# Fitting a helical minibinder to a Bartonella phage tail assembly protein

This site on a phage tail assembly protein from Bartonella poses a problem of mixed chemistry. Its mostly helical surface sets flexible methionines and other nonpolar side chains among acidic and polar ones, so a binder has to bury the greasy parts without leaving charges stranded away from water.

Target sequence: MAEKIEPVTVKLSEPITVNGKTYTEITFTRKLKGKDMLAMDAVKGEMHQQYALLASLLDVPIPVISEINVDDLAAVMEAAAPFLGKFAQQAQKKPAENQPANSSTL

Starting minibinder, 70 residues: SEEEEEERFERLLEKARERYREAMRLIKKSGLSKSEKRVARIYLFNTIIFKVAAKTGGSPEEVYREFKKN

Predicted starting complex, target first:
């Protein structure tokens, strides 16, 4: 049985036009596949690899990602985490950073 | 002033470098596969860079270059 994950859509605060196509939102619909890892490995540099991974996952050209403003890009990164696997979700957690003072009640 | 803005930017970079080192430690001791660790490192690194860019109004590329300078 195929694993199902709820799509997540990020509305862009500013439209982006690349190759004559305008994007007002982006939607994550599927988890990583091997082709996404290949797309990431085909480029050099940690930032460029992130852009390539996201572009492959979203099935858009890389310029779509690089044209997103920084506030929207932060939202895109947050939305991407469930689709990148549990390690990305754990890395997003702020361990102990937001806890009240020692929260041990035992 | 220009000095106050530069000091704030440098503080944000220093905090970003510290968070990167902490995240790298967590990833290293995780039970993740090699490929999963690679995705996690790239995701965490760029999340950190994009946060600094958002806070400073700068481009992610410029923040990245300054981050790497030390």
């Amino acid at each position: 049985m195929a694993e199902k994950i709820e799509p997540v859509t990020v509305k862009l605060s500013e439209p982006i036009t690349v190759n004559g196509k305008t994007y007002t939102e982006i939607t994550f619909t599927r988890k990583l596949k091997g082709k996404d890892m290949l797309a990431m490995d085909a480029v050099k540099g940690e930032m460029h690899q992130q852009y390539a991974l996201l572009a492959s996952l979203l099935d858009v050209p890389i310029p779509v990602i690089s044209e997103i403003n920084v506030d929207d890009l932060a939202a895109v990164m947050e939305a991407a985490a469930p689709f990148l696997g549990k390690f990305a979700q754990q890395a997003q957690k702020k361990p102990a950073e937001n806890q009240p003072a020692n929260s041990s009640t035992l | 002033s220009e000095e106050e803005e530069e000091e704030r930017f440098e503080r944000l970079l220093e905090k970003a470098r510290e968070r990167y080192r902490e995240a790298m430690r967590l990833i290293k001791k995780s039970g993740l596969s090699k490929s999963e660790k690679r995705v996690a490192r790239i995701y965490l690194f760029n999340t950190i860079i994009f946060k600094v860019a958002a806070k400073t109004g700068g481009s992610p590329e410029e923040v990245y270059r300054e981050f790497k300078k030390n």

All structures and outcomes here are computed predictions, and none is measured in a lab. Each round mutates the incumbent, meaning the best design so far.

## Round 1: N to D at position 46, I to L at 49, A to F at 54

On the binder's second helix, N46 hydrogen-bonds to the backbone of target E46 and rests against target Q50. Binder I49 grazes target M47, and binder A54 meets target V70.

In the prediction, this variant looks like a far worse binder than the incumbent. No reliable complex emerges. A new carboxylate near target E46 or a bulky ring against V70 could be responsible, but neither is tested alone.

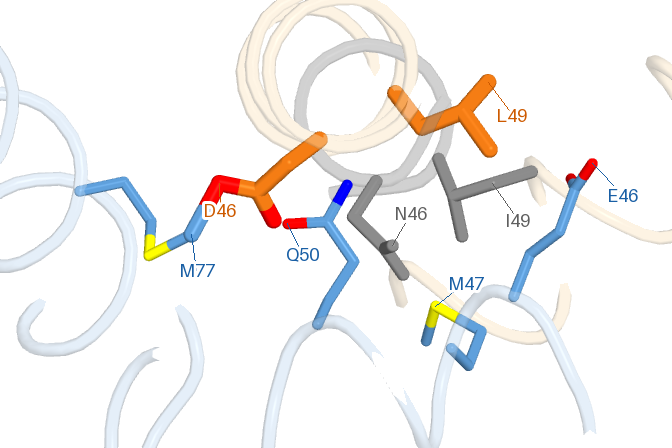
N to D at position 46 and I to L at 49, with old side chains gray, new ones orange, and target E46, M47, Q50 and M77 blue. Each close-up shows one of several predicted models, with close polar atoms joined by dashes; the text follows the consensus of the predictions, so the two can differ.

## Round 2: E to W at position 36, R to L at 38, P to A at 60

Binder E36 lies against target F87, while binder R38 touches target M40 and forms a salt bridge with target D41. On the third helix, binder P60 contacts target M47 and V70.

Were the binder to take on these mutations, the predicted result would be a large loss of binding. The model cannot place it with confidence. Losing the salt bridge is one plausible contributor.

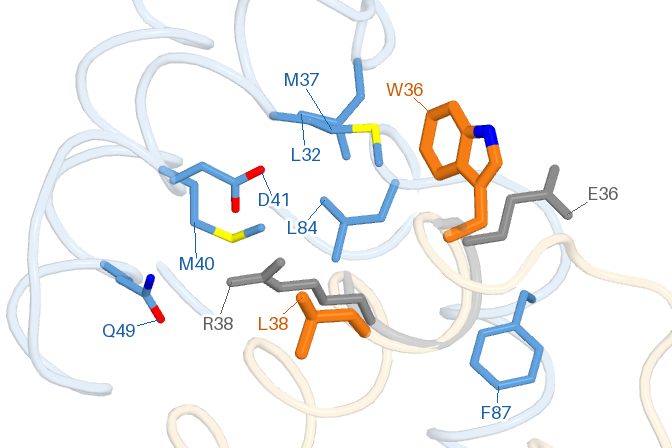
R to L at position 38 and E to W at 36, near target M40, D41 and F87.

## Round 3: P to I at position 60

The binder's proline touches target M47 and V70. Per the model, isoleucine probably does not alter affinity much, and the incumbent stays. I60 keeps only the V70 contact, while binder E36 and I42 lose target F87 and M40 respectively. Some reshuffling of contacts appears tolerable.

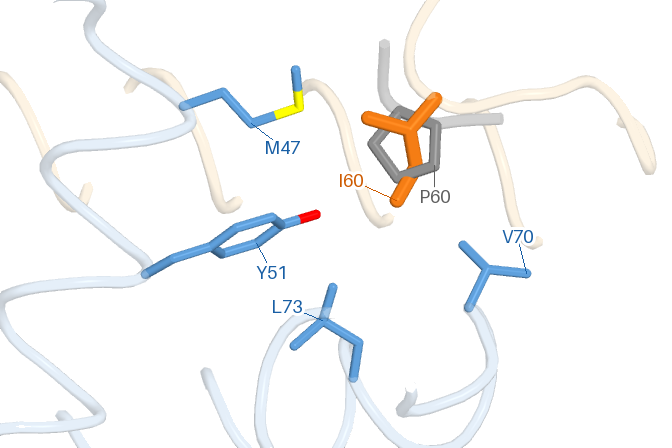
P to I at position 60, near target M47, Y51, V70 and L73.

## Round 4: L to M at position 26, E to D at 36, P to E at 60

Binder L26, on the first helix, only brushes target P95. Binder E36 meets target F87, and binder P60 meets target M47 and V70.

Introducing these mutations is expected to lower binding sharply. No dependable pose results. Placing a charge against the nonpolar neighbors of position 60 may be costly, though the effects cannot be separated.

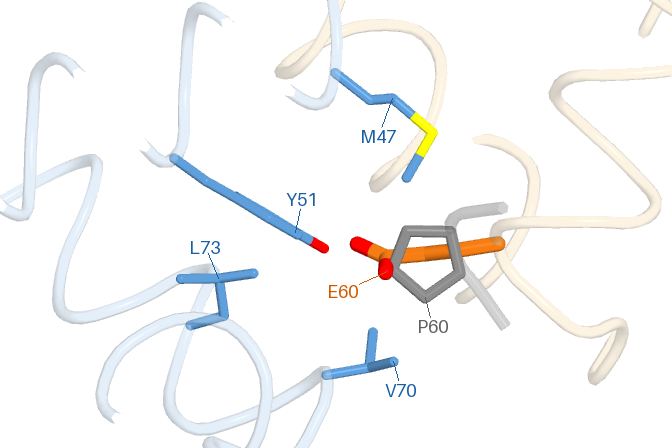
P to E at position 60, near target M47, Y51, V70 and L73.

## Round 5: E to D at position 36

Binder E36, which leans on target F87, is shortened by one methylene. This mutation within the binding region is predicted to disfavor binding.

D36 still reaches F87, but contacts change along the helix. Binder Y43 and N46 lose their hydrogen bonds to the target backbone, and binder F45 leaves target E46. New contacts with target M37, Q50 and A74 apparently do not compensate, suggesting a less favorable seating of the helix.

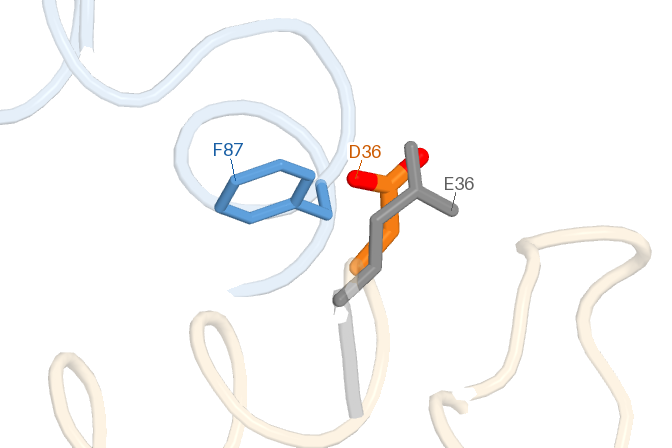
E to D at position 36, beside target F87.

## Round 6: R to K at position 19, V to T at 39, E to K at 61

Binder R19 skims target A91, binder V39 nestles among target L32, M37 and F87, and binder E61 touches target M47.

Relative to the incumbent, the modelled variant seems to disfavor complex formation strongly. It has no trustworthy pose. Threonine matches valine's shape but brings a hydroxyl into nonpolar surroundings, a possible cause alongside the charge reversal at 61.

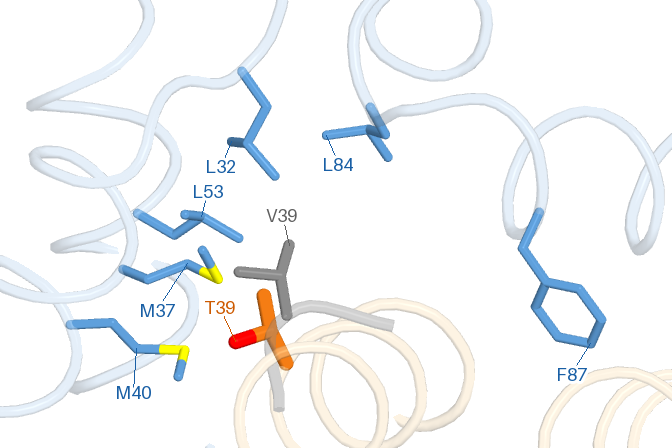
V to T at position 39, among target L32, M37, L53 and F87.

## Round 7: Y to F at position 64

Binder Y64, on the third helix, rests on target M47, and this mutation removes its hydroxyl. The phenylalanine variant looks like a worse binder than the incumbent in the prediction. A polar group may be useful here, but the uncertain pose offers no contacts to explain why.

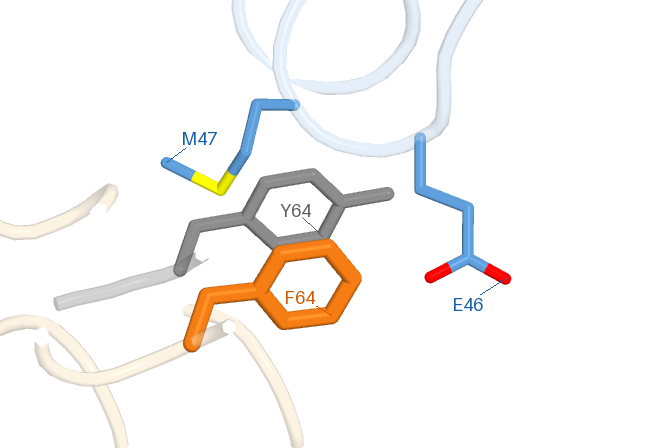
Y to F at position 64, near target E46 and M47.

## Round 8: I to M at position 42

Binder I42, on the second helix, fits against target M40, Q49 and Q50. Were it to become methionine, the expected result would be a loss of binding.

M42 only grazes target M40 and Q50. Binder F45 and N46 also let go of target E46, and binder P60 of target M47. Branched isoleucine probably fills this spot better than a flexible, unbranched chain.

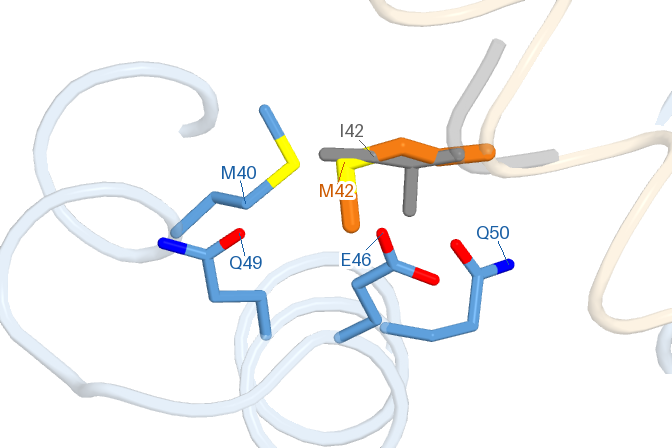
I to M at position 42, near target M40, E46, Q49 and Q50.

## Round 9: I to S at position 42

The same isoleucine, against target M40, Q49 and Q50, now becomes small and polar. Per the model, serine probably lowers affinity. No confident placement is found, and serine may simply offer too little nonpolar surface. The starting design remains the incumbent.

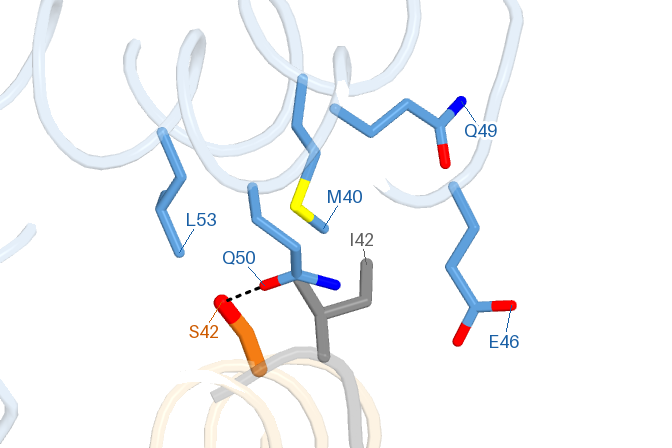
I to S at position 42, near target M40, Q49, Q50 and L53.

## Round 10: F to I at position 50

Binder F50, on the second helix, contacts target M47, Y51, L73 and M77. Introducing isoleucine is predicted to raise binding, and this variant becomes the incumbent.

I50 sits against target L73, A74 and M77, while binder I42 loses target M40. The smaller branched side chain may fit that target helix more closely than the ring does.

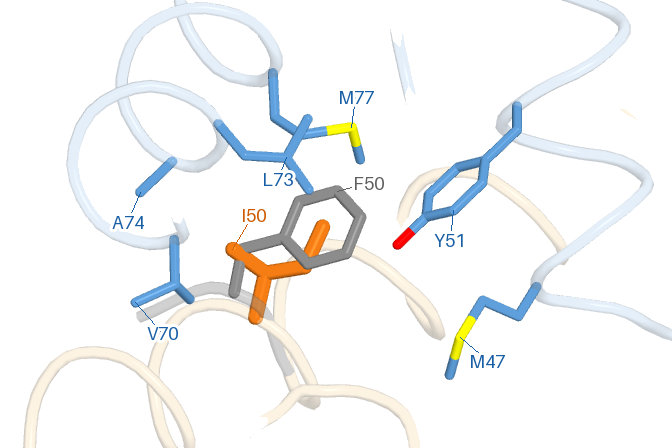
F to I at position 50, near target M47, Y51, L73, A74 and M77.

## Round 11: R to F at position 19, A to Q at 23, T to S at 47

Binder R19 and A23 make no consistent target contact in the incumbent, and binder T47 just reaches target M77. Together, these mutations around the binding region are computed to favor binding, and all are carried forward.

F19, Q23 and S47 lightly touch target N102, A91 and M77 respectively. Such faint contacts do not explain the gain, and no single mutation can be credited.

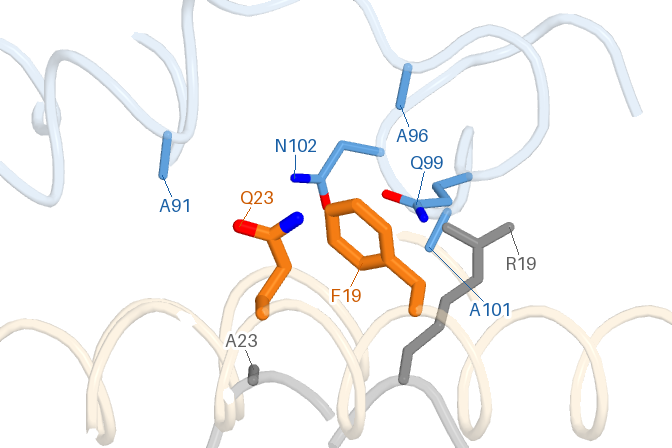
R to F at position 19 and A to Q at 23, near target A91 and N102.

## Round 12: K to R at position 68

Binder K68, near the end of the third helix, has only marginal contact with target E46. Relative to the incumbent, arginine seems to leave predicted complex formation unaffected, so lysine stays. R68 finds no steady partner, although binder R41 now pairs with target E46. Exchanging one positive residue for another here probably matters little.

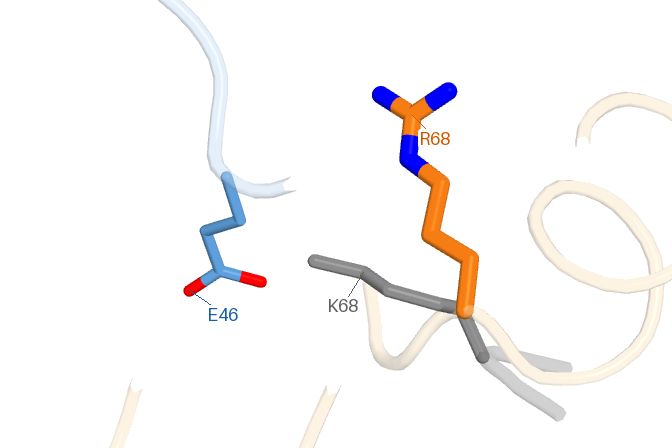
K to R at position 68, near target E46.

## Round 13: K to I at position 51

Binder K51, on the second helix, forms a salt bridge with target E78. As modelled, the isoleucine variant looks like a worse binder than the incumbent. I51 has no lasting target contact. The lost charge pair is the likely cost, despite a new one between binder R41 and target E46.

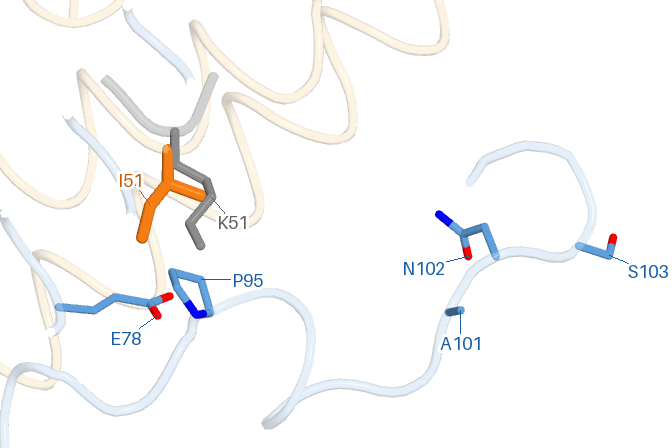
K to I at position 51, near target E78, N102 and S103.

## Round 14: N to A at position 46

Binder N46 hydrogen-bonds to the backbone of target E46 and touches target Q50. Were the binder to take on alanine, the predicted result would be improved binding, so the mutation is kept.

A46 lies against target M47 and Q50. Binder F45 and I49 now press on M47 too, and binder I42 gains target Q49, while binder Y64 slips off M47. A small side chain plausibly lets the helix settle closer, outweighing the lost hydrogen bond.

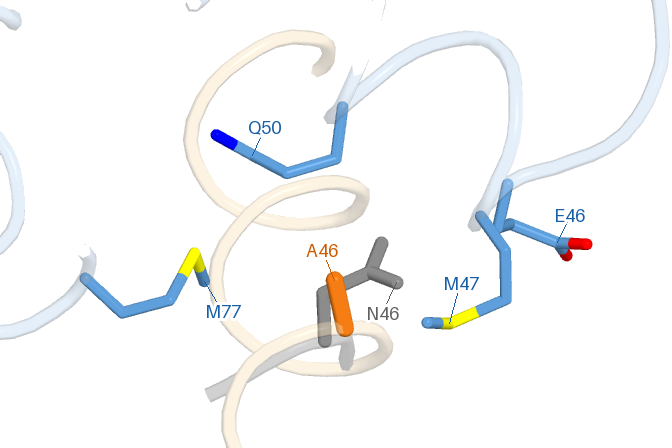
N to A at position 46, near target E46, M47, Q50 and M77.

## Round 15: P to I at position 60

In the current incumbent, binder P60 only brushes target M47, Y51 and V70. Per the model, isoleucine probably leaves affinity about the same, and proline stays. I60 rests on V70 as in round 3, suggesting that this contact adds little in either background.

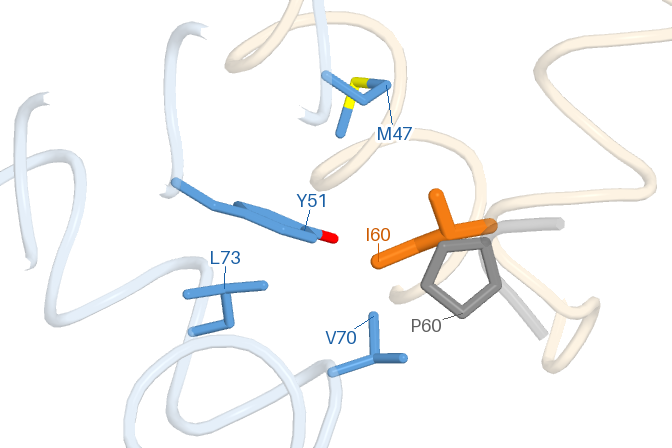
P to I at position 60, beside target M47, Y51, V70 and L73.

## Round 16: Y to E at position 64

Binder Y64 now scarcely reaches target M47. Introducing glutamate is expected to raise binding, and the variant takes over as incumbent.

E64 sits near target E46, where like charges should repel, so the contacts do not explain the gain. Together with round 7, the result hints at a preference for polarity, although the backgrounds differ.

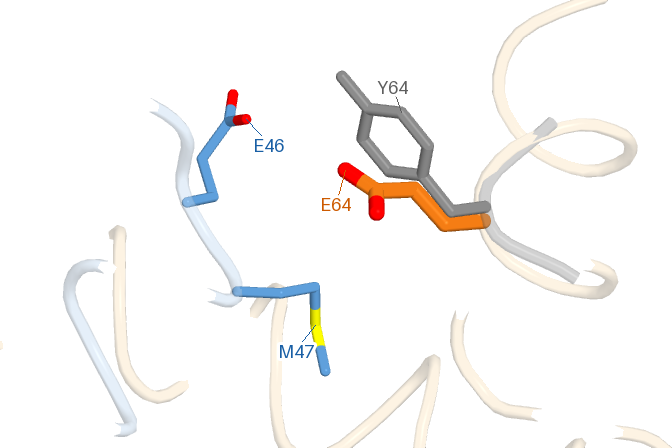
Y to E at position 64, near target E46 and M47.

## Round 17: F to L at position 19

Binder F19 now lies against target S103. Relative to the incumbent, leucine seems to leave modelled complex formation unchanged, and phenylalanine stays. L19 contacts target L106 instead, which suggests that an aromatic ring is not essential here.

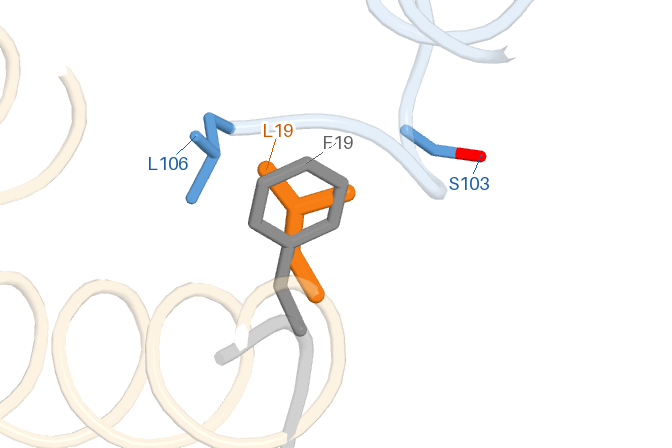
F to L at position 19, near target S103 and L106.

## The resulting design

The best design is the variant from round 16: SEEEEEERFERLLEKAREFYREQMRLIKKSGLSKSEKRVARIYLFASIIIKVAAKTGGSPEEVEREFKKN

It carries R to F at position 19, A to Q at 23, N to A at 46, T to S at 47, F to I at 50 and Y to E at 64. It is predicted to bind far better than the start, with a confidently modelled interface.

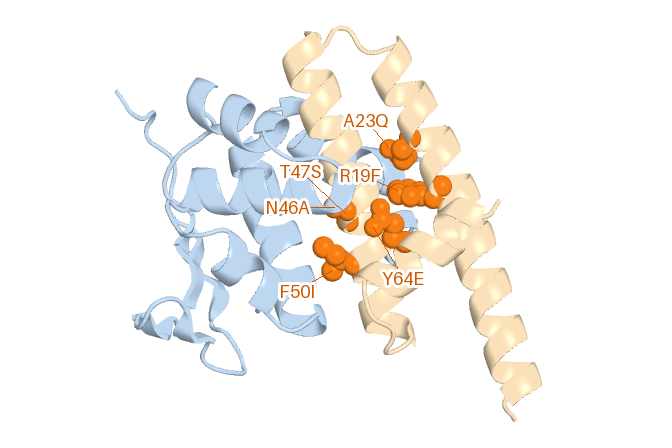
The whole final complex, with the target pale blue, the binder pale orange and the mutated side chains as orange spheres.

## What this target wants from a binder

The predictions favor an interface carried by the binder's second helix, with nonpolar side chains of the appropriate size. Isoleucine suits position 42, against target Q49 and Q50. Small alanine suits 46, beside target M47, and isoleucine does better than phenylalanine at 50, against target L73, A74 and M77. Lysine at 51 supplies a favored positive partner for target E78.

The final model also keeps binder R38 paired with target D41, binder V39 among nonpolar target residues, and binder Y43 against target M77, A81 and L84, though none is tested alone. At the margins, glutamate is favored at 64 for unclear reasons, while 19, 60 and 68 tolerate leucine, isoleucine and arginine respectively.

The predictions argue against shortening binder E36 to aspartate, placing methionine or serine at 42, replacing the charge at 51 with isoleucine, or using phenylalanine at 64. Acidic residues at 46 or 60 and threonine at 39 also deserve caution, although they appear only in combined mutations.